Reshaping a nanobody against the FMN reductase NtaB

The starting design is a nanobody (VHH) modelled against NtaB, an NADH-dependent FMN reductase from Alphaproteobacteria. Every structure and binding effect described here is predicted by computation, not measured.

Target, possibly one domain of the protein: MDPKDYRRALGSFPTGVTIVTAFDSNRQPWGLTANSFTSVSLEPPVISVCIAKTGRAFSTLANTSSFAVNILAADQKDLALHFASNVENRFDGTLWHANTEGAPLLPGASAQLDCTVRARIDAEDHEILLGLVENYTHQPGAPLVYCRGTFFAAPQPEIPA

Starting nanobody: EVQLVESGGGQVETGGSLRLSCQASGSSFSTYGMAWFRQRPGKEREFVATISWDGSFTTYGSSVKGRFTISRDNAKSTVYLQMNSLKPEDTAVYYCYADLEFFDSWGQGTQVTVSS

Predicted starting complex, target first:
Amino acid sequence: MDPKDYRRALGSFPTGVTIVTAFDSNRQPWGLTANSFTSVSLEPPVISVCIAKTGRAFSTLANTSSFAVNILAADQKDLALHFASNVENRFDGTLWHANTEGAPLLPGASAQLDCTVRARIDAEDHEILLGLVENYTHQPGAPLVYCRGTFFAAPQPEIPA
Amino acid sequence: EVQLVESGGGQVETGGSLRLSCQASGSSFSTYGMAWFRQRPGKEREFVATISWDGSFTTYGSSVKGRFTISRDNAKSTVYLQMNSLKPEDTAVYYCYADLEFFDSWGQGTQVTVSS
Repeated sequence: MDPKDYRRALGSFPTGVTIVTAFDSNRQPWGLTANSFTSVSLEPPVISVCIAKTGRAFSTLANTSSFAVNILAADQKDLALHFASNVENRFDGTLWHANTEGAPLLPGASAQLDCTVRARIDAEDHEILLGLVENYTHQPGAPLVYCRGTFFAAPQPEIPA
Repeated sequence: EVQLVESGGGQVETGGSLRLSCQASGSSFSTYGMAWFRQRPGKEREFVATISWDGSFTTYGSSVKGRFTISRDNAKSTVYLQMNSLKPEDTAVYYCYADLEFFDSWGQGTQVTVSS
């Protein structure tokens, strides 16, 4: 299997774009851009994200019981690029807040899902992180889409005012 | 964006050793995992080795396990592949790979030729 070509094939599937956020072991906010988000269950409300075992995200999330998924709005492309970049301190200059027992939340997101870790599933070169959604918010507006290496606003969004 | 530059390839006899290096650009080298892949003549790219962001976790392809060692020096933004007990089947273009989780980056490759 050619891994570069394989990733191109996977890119044919249009996804939303998320930033997964948590506090690190020093209680500093930390996050990464991901498009592996999936809704798993409505009752109880469970979601999943896939985390590469070789990245710092895996080490950071291994020591926390809370994380958030910030589903990005169409006007948040630059935020997505920033949290996907090799910048050492991604939260330097980034607006965020947290609820009393929650993870960092990013203002302006189409939805914010504040989760506790429900399970960690070994999936070869990744870990599937299951989150129980403890609290959520959402707002109208076009969400951000990623497909075949390109970001764009969701086509023809039908979001109530 | 991460630019990756491999070096250290060349020609070596069966049973010999080579050490490949890959220099990464940017200030955040210590935040992502690195890997080596190779492409043998007429074949698709195949996995060789991976190393976690802090060097604490490594894995190897079955054909190289016990002969190759991946390592990293985060102060120098460099990942290495020590290749020992080389065989003609190890002849390939070796590629450095950075897994930035959402994106990825590939080097241009360095040729390794193992003569019998």

Residues are numbered sequentially along each chain, not by an antibody scheme. The binder's CDR1 lies along the target's N86–E88 loop, and CDR2 meets target T54–S59. CDR3 reaches target R7 and a largely nonpolar patch around L81, A84, Y146 and F151, while the framework covers the target's N-terminus. Each mutant is made from the baseline, the best design so far, and compared with it.

Problem. Binder E101, in CDR3, rests against target L32 and A52. What does E101V do?

Solution. The modelled interface deteriorates, and the change is dropped. No reliable pose emerges, so the cause is uncertain, but short, branched valine may lack the reach or polarity this site needs.

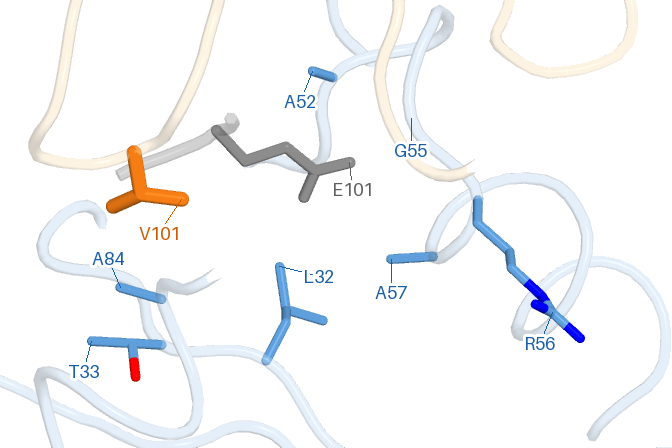
E101V near target L32 and A52, with the old side chain gray, the new one orange and target residues blue. Here and below, any dashes link polar atoms that lie close in one sampled model; the text follows the consensus of the predictions, so the two can differ.

Problem. W53, in CDR2, lies across target G55, R56 and S59, hydrogen-bonds to S59 and pairs backbones with T54. How does W53L fare?

Solution. With leucine the modelled interface deteriorates and the docking becomes uncertain. Tryptophan stays, probably because leucine offers neither its broad face nor its ring NH.

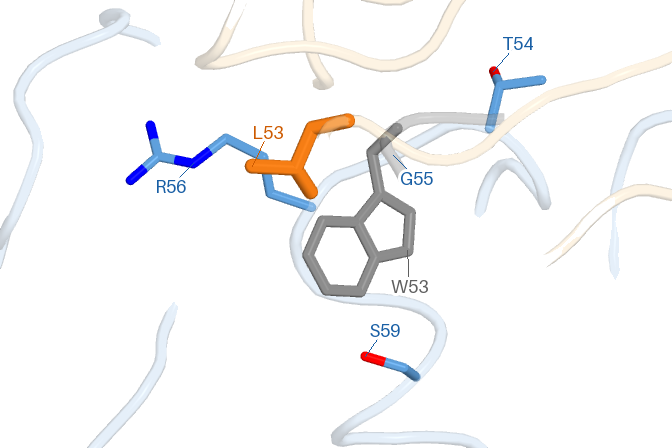
W53L beside target T54, G55, R56 and S59.

Problem. F102, in CDR3, touches target T33, A34, N35, A84, Y146 and F151. What follows from F102L?

Solution. The modelled interface improves, and this mutant becomes the baseline. Leucine gives up T33 and A34 but keeps the rest. The backbones of binder residues 101 and 102 now hydrogen-bond to target R7, and E101 bonds to the backbone of target A52. The smaller hydrophobic side chain may let the loop seat more comfortably.

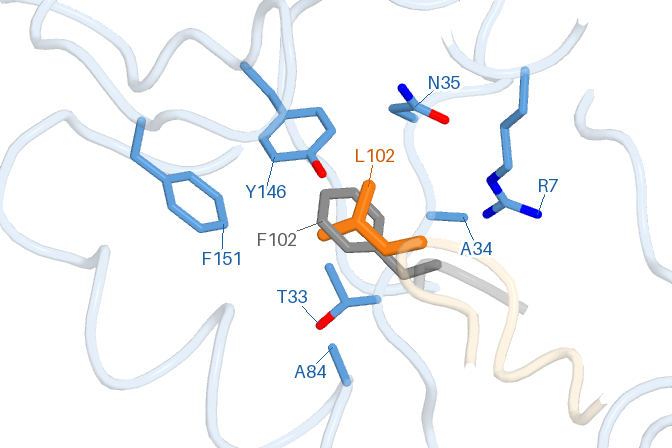
F102L among target R7, N35, A84, Y146 and F151.

Problem. F57, in CDR2, touches target K53, while E101 and L102 sit as just described. What do F57Y, E101D and L102F do together?

Solution. The modelled interface holds roughly level, so the baseline stands. Y57 meets target T54, and D101 keeps the hydrogen bonds but loses target L32. F102 regains its old contacts and retains the bond to R7, which therefore does not require leucine. Gains and losses may be cancelling.

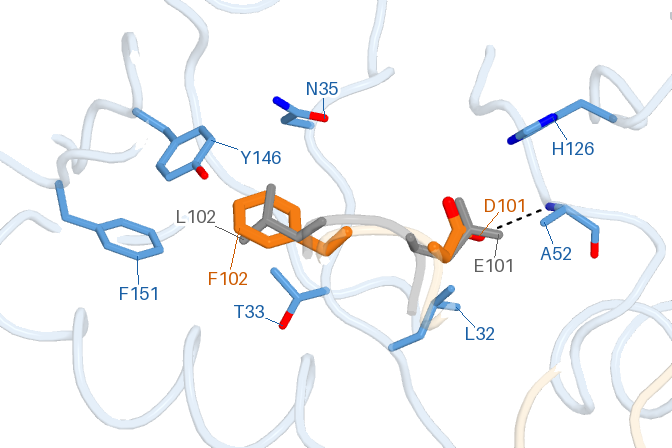
L102F and E101D near target L32, N35, A52 and Y146.

Problem. F103, in CDR3, nestles against target L81, A84, Y146 and F151. What happens with F103S?

Solution. The modelled interface deteriorates sharply, leaving no convincing pose, and F103 is kept. A small polar serine probably leaves this greasy patch uncovered.

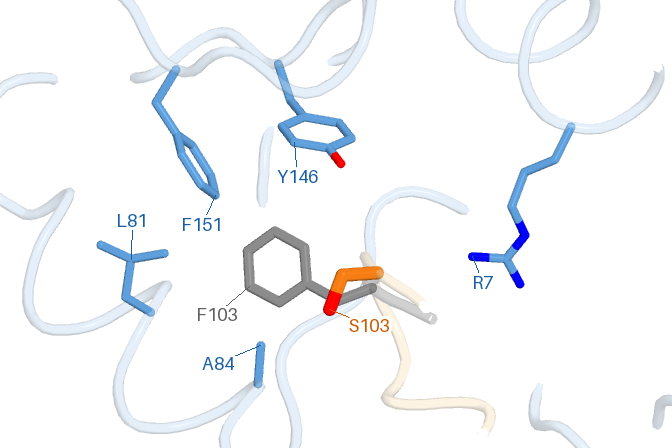
F103S facing target L81, A84, Y146 and F151.

Problem. W53 still spans target G55 to S59. What is the effect of W53A?

Solution. A large deterioration of the modelled interface rules it out, and no dependable pose is found. Alanine does even worse than leucine did, suggesting that side-chain area matters here.

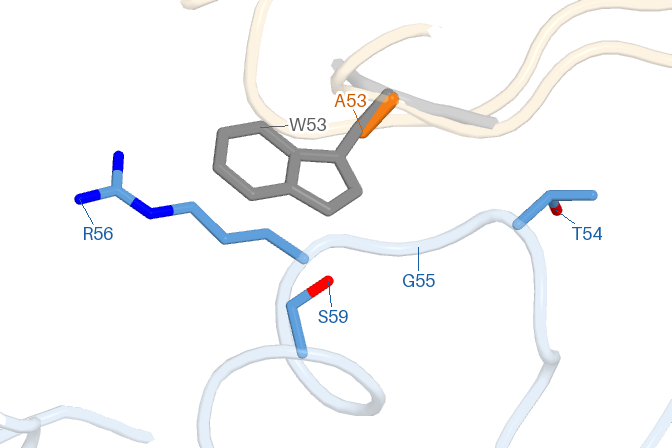
W53A laid onto the earlier design's pose, beside target T54, G55, R56 and S59.

Problem. S52, in CDR2, touches target T54; L100, in CDR3, grazes target A84–N86; and F103 covers the nonpolar patch. How do S52T, L100G and F103M fare?

Solution. The mutant is discarded, as the modelled interface deteriorates severely and its placement is unclear. Losing the aromatic ring is a plausible cause, but glycine could also loosen CDR3, and the changes cannot be separated.

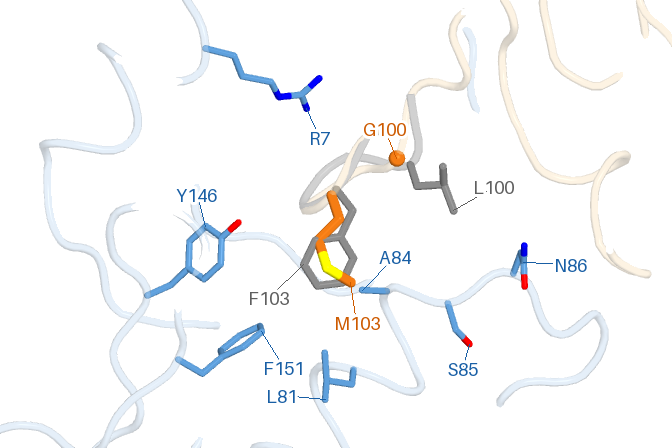
F103M and L100G near target L81, A84, N86 and F151.

Problem. Y97, at the base of CDR3, hydrogen-bonds to target R7. What does Y97K bring?

Solution. It brings a deterioration of the modelled interface, with no trustworthy pose, so Y97 remains. Lysine likely replaces a hydrogen-bond acceptor with a positive charge that repels the arginine.

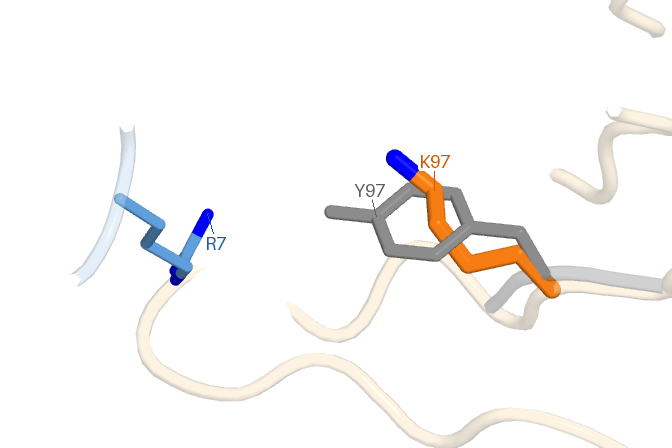
Y97K beside target R7.

Problem. E101 touches target L32 and hydrogen-bonds with target R7 and A52. What about E101W?

Solution. The modelled interface deteriorates markedly, and the mutant, which finds no settled pose, is set aside. Like valine, tryptophan lacks a carboxylate to accept a bond from the target backbone, and its bulk may add crowding.

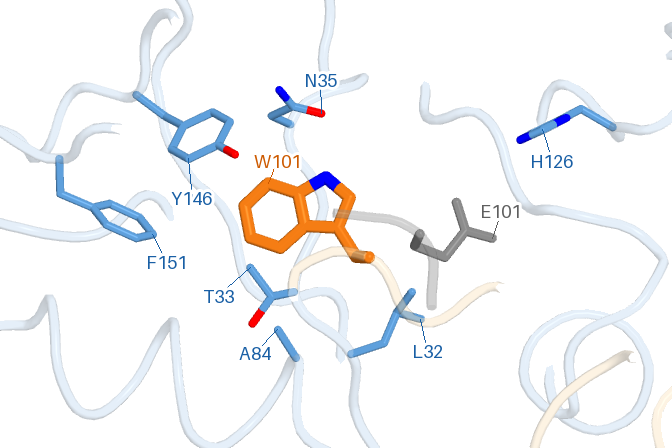
E101W among target L32, T33, N35 and H126.

Problem. S27, in CDR1, hydrogen-bonds with target N86, W53 covers target G55–S59, and E101 bonds to target A52. What results from S27R, W53F and E101W?

Solution. The baseline is retained, since the modelled interface deteriorates greatly and the pose is in doubt. E101W did similar harm alone, so little can be learned about the other changes.

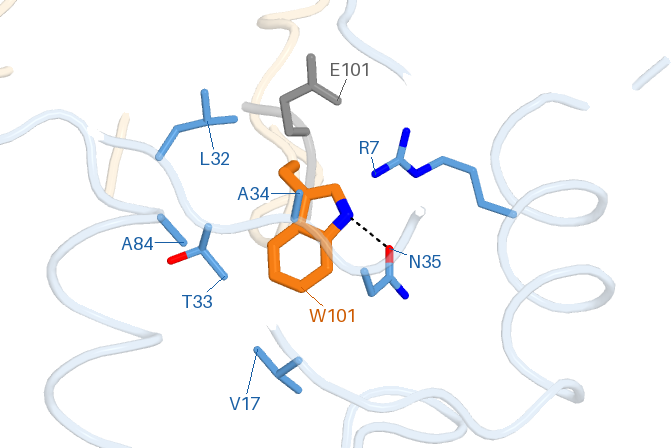
E101W near target R7, L32, T33 and N35.

Problem. T31, in CDR1, contacts target R56, S52 touches target T54, and D99, in CDR3, forms a salt bridge with target R7. How do T31F, S52Q and D99E compare?

Solution. Together they make the modelled interface deteriorate, and none is kept. F31 adds target N86 and E88, Q52 bonds to the target's K53 backbone, and E99 preserves the salt bridge. However, binder S27 and Y97 each lose a hydrogen bond, and L102 leaves target A84. The larger side chains may nudge their neighbours out of place.

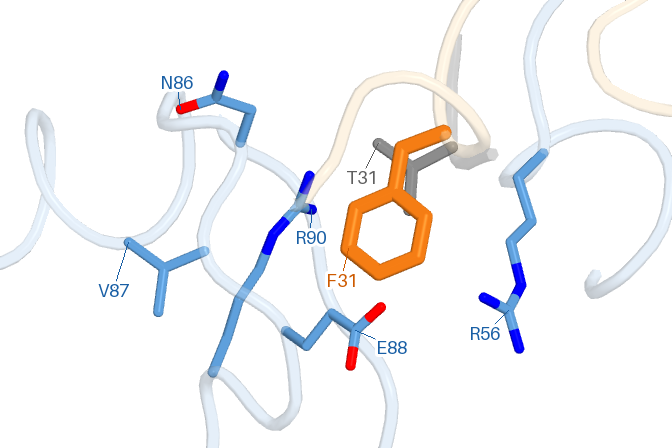
T31F beside target R56, N86 and E88.

Problem. S28, in CDR1, touches and hydrogen-bonds with target N86, while L102 and F103 share target Y146 and F151. What do S28T, L102F and F103G do?

Solution. The modelled interface deteriorates, no clear pose remains, and the baseline stays. Removing the F103 ring is the likeliest cause, though it is not isolated here.

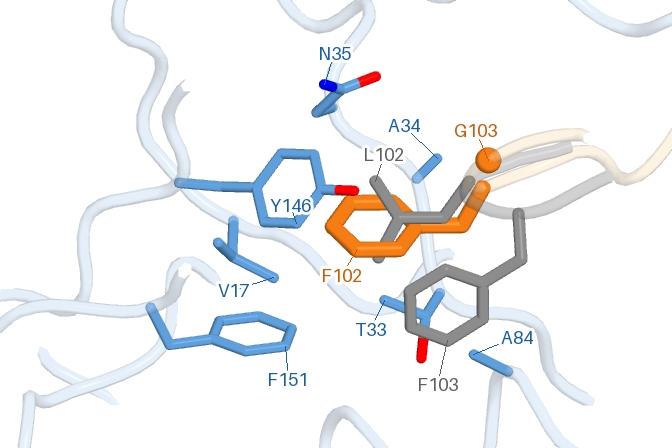
L102F and F103G near target N35, A84, Y146 and F151.

Problem. S28 holds target N86 through both side chain and backbone. What happens with S28G?

Solution. Glycine improves the modelled interface and joins the baseline. The backbone pairing with N86 survives. Binder S27 loses a bond to N86, but S25 gains one, T31 reaches target E88 and L100 settles against target S85. Glycine's flexibility may let CDR1 follow the target loop more easily.

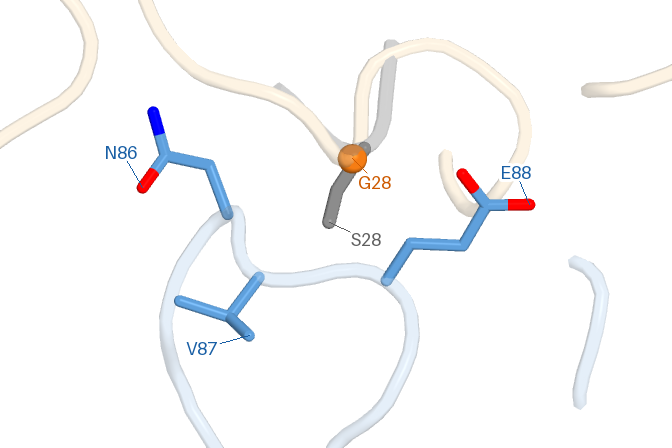
S28G alongside target N86, V87 and E88.

Problem. L100 rests on target S85 and N86, F103 covers the nonpolar patch, and D104 forms a salt bridge with target R7. How do L100S, F103W and D104Y fare?

Solution. The modelled interface deteriorates heavily, and all are rejected. S100 makes no lasting contact, W103 only brushes target A84, and Y104 touches R7 without pairing charges. Any of these losses could contribute.

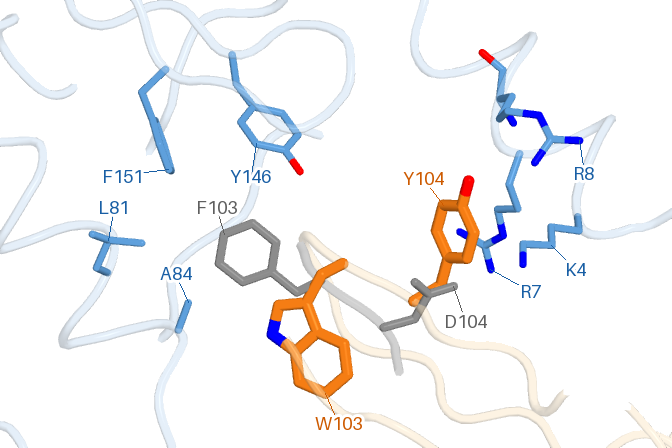
F103W and D104Y near target R7, L81, A84 and F151.

Problem. S30, in CDR1, skims target R56 and E88, while S52 and F57 touch target T54. What comes of S30N, S52A and F57Y?

Solution. The modelled interface improves, and all three enter the baseline. N30 hydrogen-bonds to target E88, binder A52 stays against T54, and Y57 covers target K53 and T54. The backbone bond to target N86 shifts from binder S25 and G28 to S27. Asparagine's amide suits an acidic partner, but no single change can claim the gain.

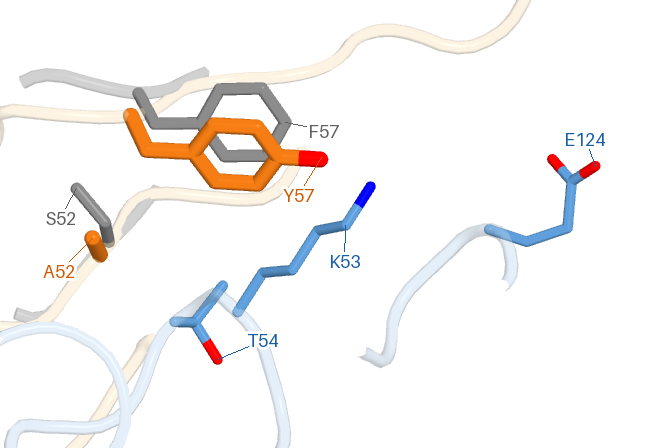
F57Y and S52A beside target K53, T54 and E124.

Problem. G28 now only skirts target N86 and E88, N30 bonds to E88, and L102 lies against target T33, N35 and the nonpolar patch. What do G28S, N30S and L102F do?

Solution. These reversions are dropped after a steep deterioration of the modelled interface. S28 bonds to the target loop's backbone and F102 adds target A34, but S30 lets go of E88. Binder T31 loses target W30, and L100 loses S85 and N86. The new contacts apparently cannot offset these losses.

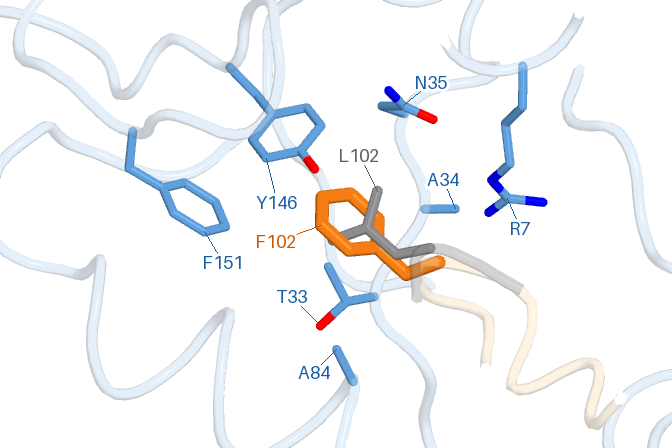
L102F among target T33, A34, N35, Y146 and F151.

Problem. G28 has only slight contact with target N86 and E88. What does G28N do?

Solution. The modelled interface deteriorates substantially, so glycine stays. N28 pairs backbones with target N86 and touches V87, yet binder S27 loses its bond to N86, and N30 and T31 lose E88. As with serine, a side chain here seems to make local contacts at the expense of the rest of CDR1.

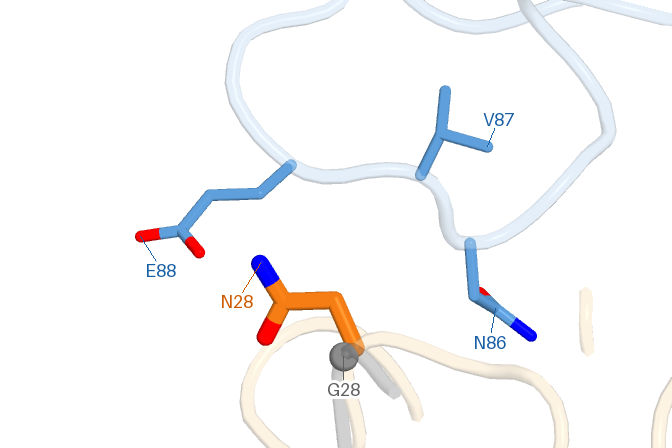
G28N alongside target N86, V87 and E88.

Problem. L100 leans on target S85 and N86. What is the effect of L100R?

Solution. Arginine is not adopted, because the modelled interface deteriorates by a wide margin. R100 bonds to the target's A84 backbone but gives up leucine's packing, while binder T31, Y32 and Y57 lose target W30, N86 and K53, respectively. The long, charged side chain may shift the neighbouring loops.

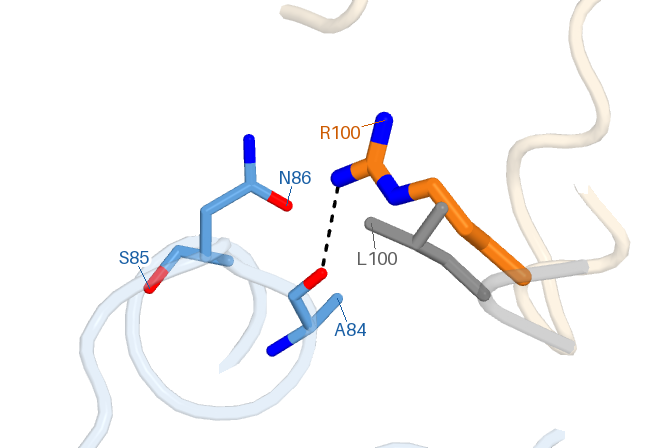
L100R beside target A84, S85 and N86.

The best design carries S28G, S30N, S52A, F57Y and F102L. Its modelled interface is far better than the starting one, although the prediction is only moderately confident.

Final nanobody: EVQLVESGGGQVETGGSLRLSCQASGSGFNTYGMAWFRQRPGKEREFVATIAWDGSYTTYGSSVKGRFTISRDNAKSTVYLQMNSLKPEDTAVYYCYADLELFDSWGQGTQVTVSS

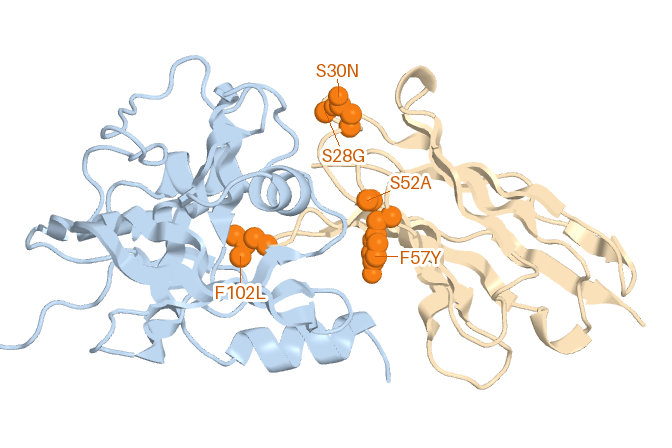
The final complex, with the target pale blue, the binder pale orange and the side chains that differ from the start as orange spheres.

The predictions favor a binder that covers the target's L81, A84, Y146 and F151 patch with phenylalanine at 103, with leucine beside it at 102. They favor an acidic residue at 101 and tryptophan at 53, lying across target G55–S59. Target R7 is best met by acceptors and negative charge, as binder Y97 and D104 provide. Along the target's S85–E88 stretch, the preference is for leucine at 100 and glycine at 28. Asparagine at 30, alanine at 52 and tyrosine at 57 are supported only as a group.

The predictions argue against shrinking the aromatics at 53 and 103, placing nonpolar residues at 101, putting positive charge at 97 or 100, and restoring a side chain at 28. A new contact is a poor trade when neighbouring residues lose their hold on the target.